Sequence changes in a minibinder against a gammaproteobacterial four helix bundle protein

The target was a four helix bundle protein from Gammaproteobacteria, and the starting design was a 63-residue minibinder with two helices joined by a loop.

Target sequence: MKTANSAQATPVAIHDCHQLLAWIIPQLDHFPQARRFTLGEKLEWLLMDVLEFLLEAAYQKGDAKLQMLARANRKLAVARHLWRLGFELKVCSFNAYQHGAELMVDLRKALFSRIVVTGMPEHAGAARRVVEQQTVEPALRQPQQEPAR

Starting binder: MSDDDDDIEEEIEELFKEYEEAEEALKGSKLSPITRAVFSELIEEIEEEMELLKDLKRAKKKR

The two are predicted to dock like this:
Amino acid sequence: MKTANSAQATPVAIHDCHQLLAWIIPQLDHFPQARRFTLGEKLEWLLMDVLEFLLEAAYQKGDAKLQMLARANRKLAVARHLWRLGFELKVCSFNAYQHGAELMVDLRKALFSRIVVTGMPEHAGAARRVVEQQTVEPALRQPQQEPAR
Amino acid sequence: MSDDDDDIEEEIEELFKEYEEAEEALKGSKLSPITRAVFSELIEEIEEEMELLKDLKRAKKKR
Repeated sequence: MKTANSAQATPVAIHDCHQLLAWIIPQLDHFPQARRFTLGEKLEWLLMDVLEFLLEAAYQKGDAKLQMLARANRKLAVARHLWRLGFELKVCSFNAYQHGAELMVDLRKALFSRIVVTGMPEHAGAARRVVEQQTVEPALRQPQQEPAR
Repeated sequence: MSDDDDDIEEEIEELFKEYEEAEEALKGSKLSPITRAVFSELIEEIEEEMELLKDLKRAKKKR
């Protein structure tokens, strides 16, 4: 069984999730101890679940992939709400909150784009070709095929 | 600092574009039940996100 495309081009969502985890985990270590082992731990597990579903989705096609991506998206939505709660409880500074929220928005956008492409490959390809040009690297074996017209 | 409200407005505008794209995808007549369910759920989540951002703006101004 081949590992998915991790050796070729890392999907944008997986990259963004790695970047978010690498940044946020040290931030959670700065939470007050009572919040670290409740709010912080929940945030960490939610975002690790997002990464897990993204990696599993790389092995899937069609509806199965779409379900994994949708699960990742729901976990991310919960994490974003909890990150805001942390800011409201003054567990992180405004600057930390803003940066973490920005990273989560970047991940959400990448995840949304992947969901659209996966769920509507013919239709989304035509509608999304301009947006995804930069992520369609030559590492893919297929030629640069134009969307049908 | 004063650009925080503009950033929220830009995020709402981008969410609305995503909402329109997902809604257009749902107009496809060849969607599997799973694909239809996923896009329907995605639309609901985008709507909730836009409402949360609008509430955040109101809470800042109401204080």

All structures were predicted, and the effect of each change was computed from them rather than measured.

On the binder's first helix, E14 and E18 formed salt bridges with target K109 and R108, while E21 lay against target F112 and V116. The second helix began with I34, T35 and V38 resting around target D63, L66, Q67 and A70. Binder F39 and L42 covered a hydrophobic patch of target F112, I115 and V116. Further along, binder E41, E45 and E49 met target R74, N73 and R80, respectively. Each round started from the best design so far, called the parent.

1. The model suggested that L15T, V38R, E45R and E49D left affinity for the target far lower than before. No reliable pose emerged. Arginine at binder position 38 may have crowded target L66 and A70, and at 45 it would bring positive charge near the target's arginines, but neither was tested alone. The parent stayed.

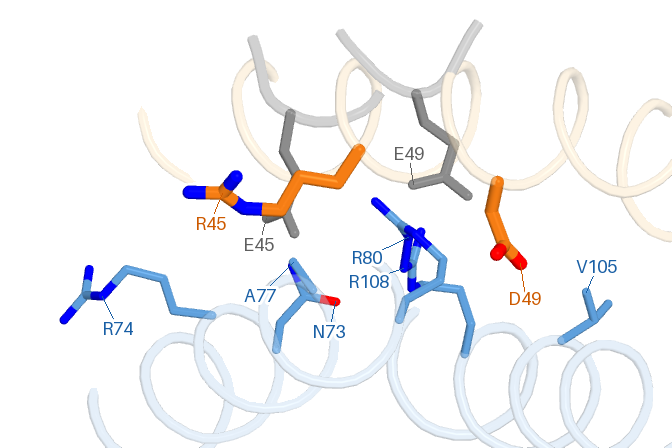
E45R and E49D near target N73, R80 and R108, with old side chains gray, new ones orange and target residues blue. In every panel, a dashed line is a polar contact in that particular model; the text goes by what most predictions agree on, which may be fewer bonds.

2. For E21T, predicted binding to the target was higher. The pose shifted, and threonine lay against target F112 and V116 as glutamate had. Burying a carboxylate against nonpolar side chains is costly, so a small neutral residue probably suited the patch better. This became the parent.

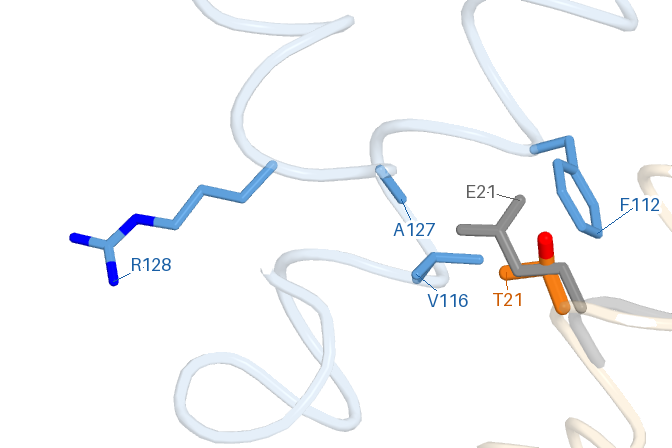
E21T beside target F112 and V116.

3. Modelled binding with L15F worsened. Leucine on the first helix had only grazed target R108, whereas phenylalanine pressed against it, and binder E45 gained a salt bridge to the same arginine. These gains did not explain the loss, though the ring may have pushed the binder into a poorer pose. L15 was kept.

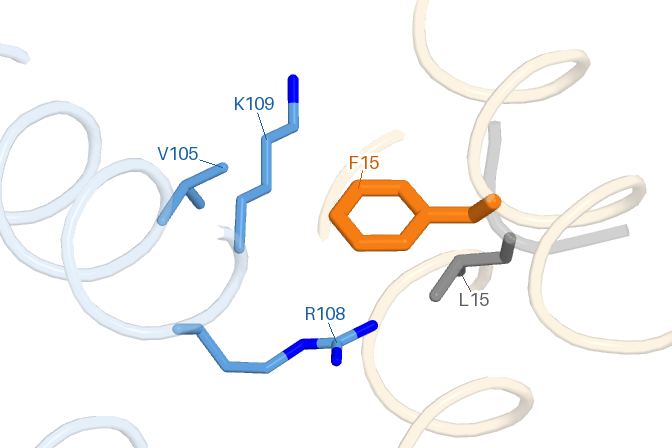
L15F near target V105, R108 and K109.

4. The model suggested that E11D, T21V, E41D and E49V together raised affinity. On the first helix, D11 gained a salt bridge with target K109, and V21 offered target F112 and V116 a fully nonpolar side chain. On the second, D41 and V49 gave up salt bridges to target R74 and R80. In the shifted pose, binder E45 took over R80, F39 reached target M120, and T35 lost its hydrogen bond to target D63. All four changes were carried forward, their separate contributions unresolved by this round.

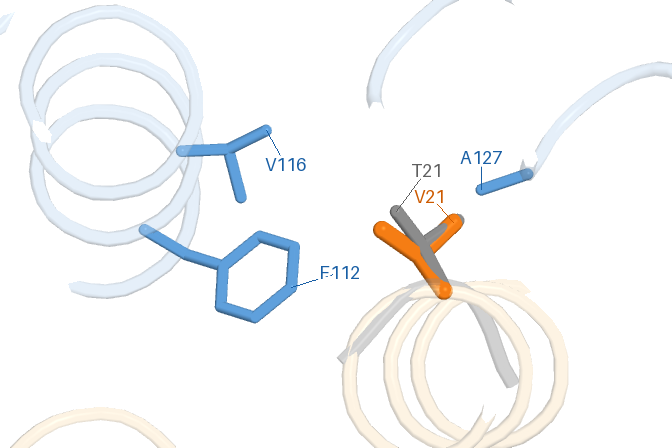
T21V beside target F112 and V116, with the old binder laid onto the new pose.

5. For E44A, computed binding was about steady. Neither side chain at this second-helix position made a lasting contact with the target, which probably explained the indifference. The parent kept E44.

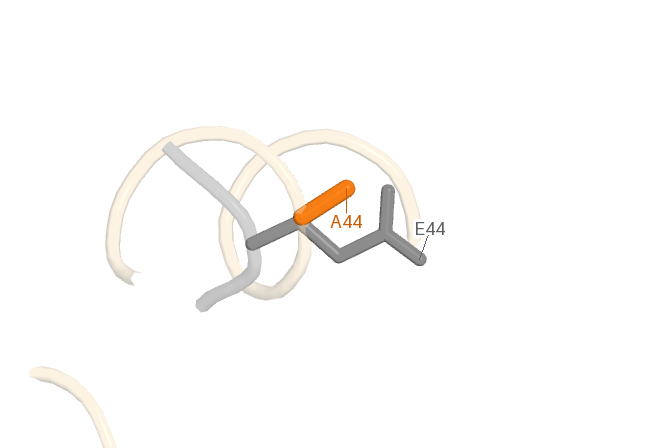
E44A, with no target residue close enough to draw.

6. Predicted binding with E18I, V21A, L31R and F39R worsened sharply. Binder I18 still touched target F112 but could not pair with R108, and A21 only brushed the hydrophobic patch. In the loop, R31 traded contact with target M120 for a hydrogen bond to the G119 backbone. Binder R39 lost phenylalanine's hold on target I115, V116 and M120. Stripping so much nonpolar contact was a likely cause, and the set was dropped.

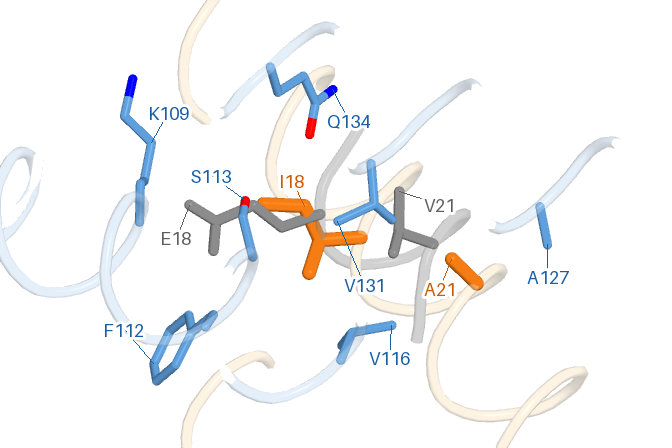
E18I and V21A near target F112, V116 and A127.

7. According to the model, F16L, E47Y, L53M and K54R left affinity lower than before. Binder positions 16, 47 and 54 had no persistent target partner before or after, and M53 skimmed target V105 just as leucine had. The contacts did not explain the decline, and the parent stood.

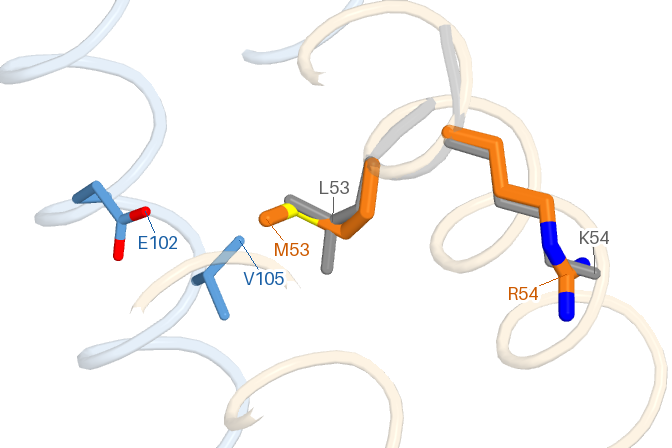
L53M and K54R near target E102 and V105, with the old binder laid onto the new pose.

8. For I8F, E23K, E48R and M50R, expected binding was far lower, and the binder could not be placed reliably. Of the original residues, only E48 had even grazed the target, at H81. Three changes added positive charge, which may have been unwelcome opposite a site rich in arginine and lysine. None was kept.

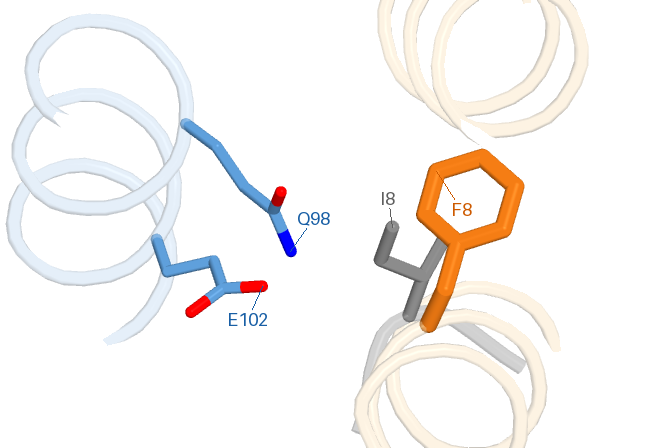
I8F near target Q98 and E102, with the variant laid onto the parent's pose.

9. Modelled binding with E18D, F39S, D41N and R63L worsened greatly. The shorter D18 lost target R108 and F112, touching V116 instead. Binder S39 kept target M120 but lost I115 and V116, N41 stayed marginal to target R74, and the terminal L63 let go of target F94. As in round 6, changing positions 18 and 39 accompanied a shifted pose and loss of the bridge from binder E45 to target R80. The set was discarded.

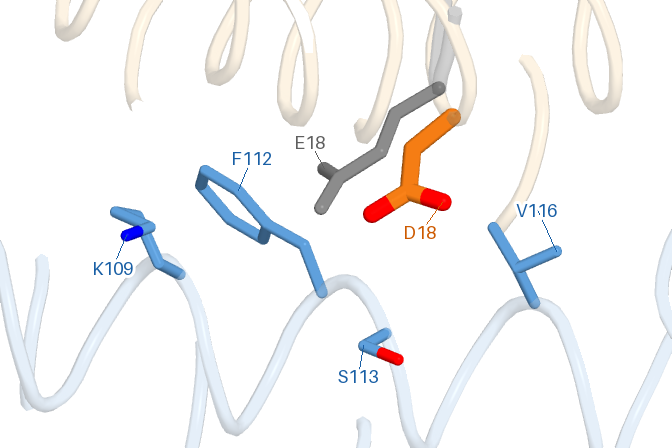
E18D near target K109, F112 and V116, with the old binder laid onto the new pose.

10. The model suggested that K17Y, E23K, E24V and L53A left affinity much lower. On the first helix, Y17 picked up target V131, V24 met target A127 in place of V130, and K23 stayed clear. Along the second helix, A53 lost a faint contact with target V105, E45 lost its bridge to target R80, and L56 left target F94. Those losses probably outweighed the new packing. The parent remained.

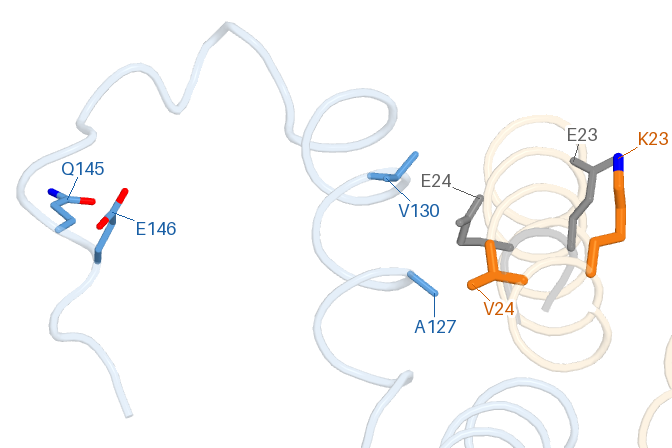
E24V and E23K near target A127 and V130.

11. For A22Y, predicted binding was far lower. Alanine on the first helix had made no stable target contact, while tyrosine reached F112 and V116. However, the pose moved, binder V21 and F39 lost target V116, and L42 lost target F112. The ring apparently displaced residues that already fitted the patch, so A22 stayed.

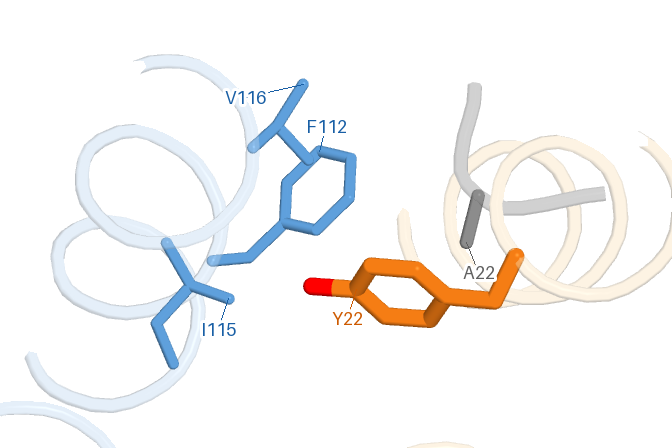
A22Y beside target F112, I115 and V116.

12. Computed binding with V49E worsened. This reversal isolated one change from round 4. Valine had sat lightly beside target R80, V105 and R108, whereas glutamate bridged both arginines and binder E45 lost its bridges to them. The two carboxylates seemed to compete for the same partners. V49 was retained.

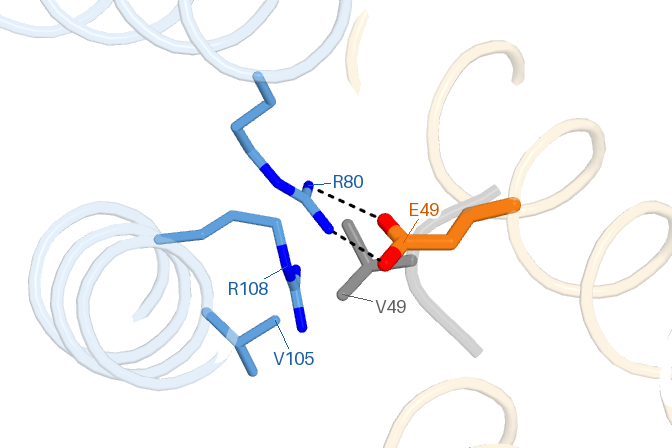
V49E near target R80, V105 and R108.

13. The model suggested that E14Q left affinity about where it was. In the parent, this first-helix glutamate only skimmed target K109, and glutamine lay more closely against it. With binder D11 already pairing with that lysine, the charge at 14 was probably dispensable. The parent was unchanged.

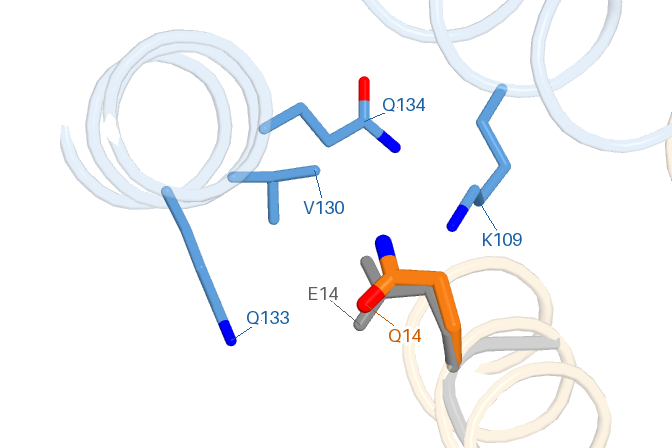
E14Q near target K109 and Q134, with the old binder laid onto the new pose.

14. For E20D, D41E, L42M and L52I, modelled binding was lower. Binder D20 lost glutamate's hydrogen bond and packing with target Q134. Meanwhile, E41 regained its bridge to target R74, M42 kept target F112 and I115 while adding N73, and I52 stayed against target R80. The shorter reach at 20 or methionine's flexibility could have been responsible, and all four changes were dropped.

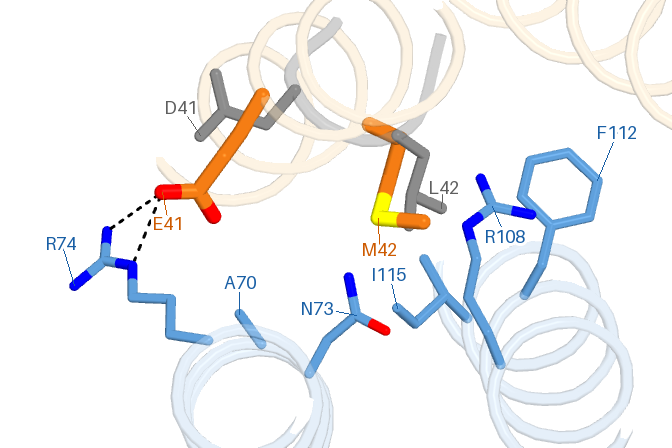
L42M and D41E near target N73, R74, F112 and I115.

15. Predicted binding with F16I held roughly level. Neither residue at this first-helix position engaged the target consistently, so the ring seemed unimportant to the interface. The parent kept F16.

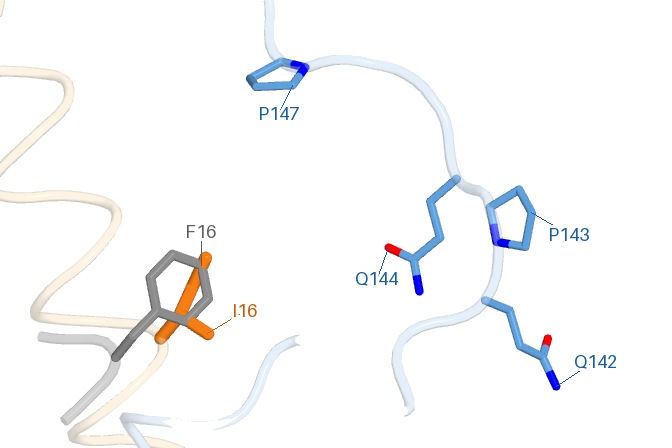
F16I with target Q142, P143, Q144 and P147.

16. By the model's estimate, L31W left affinity about the same. Tryptophan in the binder's loop kept leucine's contact with target M120 and added H123. Nearby, binder T35 gained a hydrogen bond to the target G119 backbone but lost L66, and binder V21 and F39 gained packing. The site appeared to accept bulk without rewarding it, and L31 stayed.

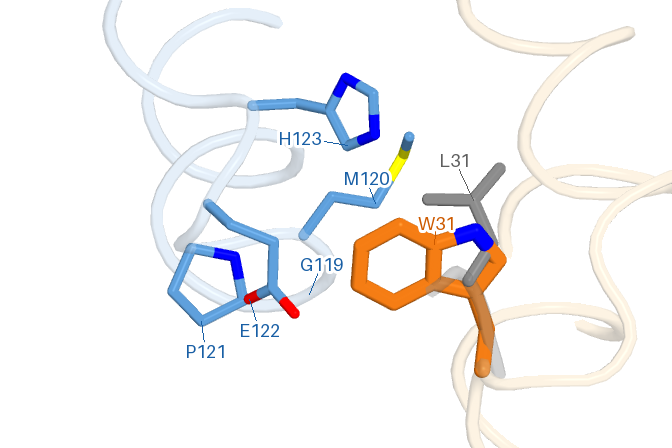
L31W beside target G119, M120 and H123.

17. For L15F, Y19D, V38A and K60Y, expected binding was far lower, with no trustworthy pose. L15F had already been unfavorable alone in an earlier parent. V38A would shrink the side chain facing target L66 and A70, and K60Y replaced a lysine lying along target F94 and Q98. Binder Y19 had no lasting target contact but may have supported the fold. The set was rejected.

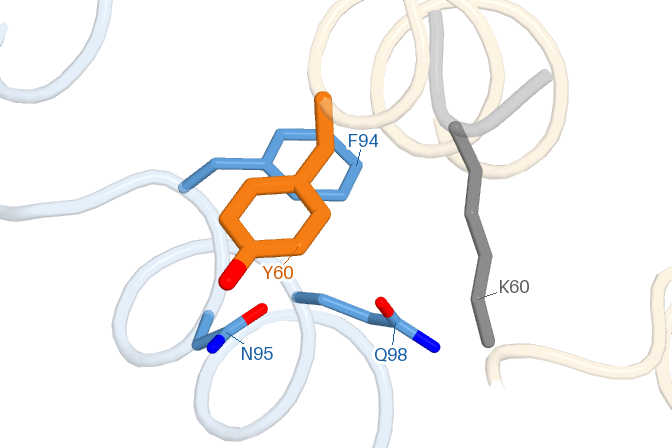
K60Y near target F94, N95 and Q98, with the variant laid onto the parent's pose.

The best design came from round 4 and was predicted to bind far better than the start, with a confidently modelled interface. Relative to the start, it carried E11D, E21V, E41D and E49V.

Final binder: MSDDDDDIEEDIEELFKEYEVAEEALKGSKLSPITRAVFSDLIEEIEEVMELLKDLKRAKKKR

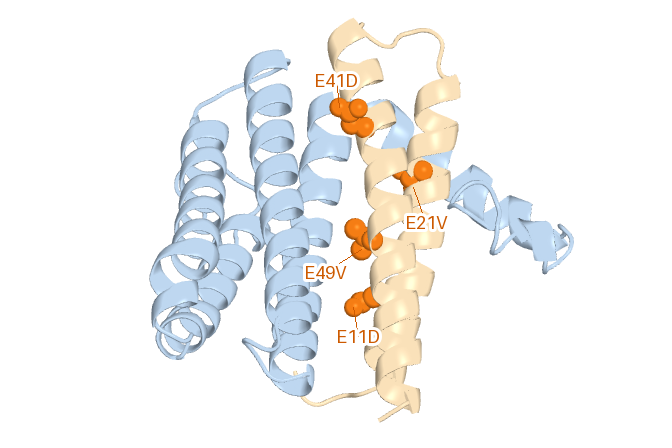
The final complex, with the target pale blue, the binder pale orange and side chains that differ from the start as orange spheres.

Overall, the predictions favored covering target F112, I115, V116 and M120 with nonpolar side chains: a compact neutral residue at binder 21, phenylalanine at 39 and leucine at 42, with 22 kept small. Binder I34, T35 and V38 held one end of the site around target L66, while L56, A59, K60 and R63 held the other around target F94. Apart from 21 and 22, these assignments rested on modelled contacts or grouped changes.

Around the patch, the favored design placed acids at binder 11 for target K109, 18 for R108, 20 for Q134, and 45 for R80 and R108, with valine preferred over a competing glutamate at 49. The predictions went against aromatic bulk at 15 and 22, and against sets that added positive charge or removed F39. Extra contacts alone were a poor guide, especially when they displaced existing ones.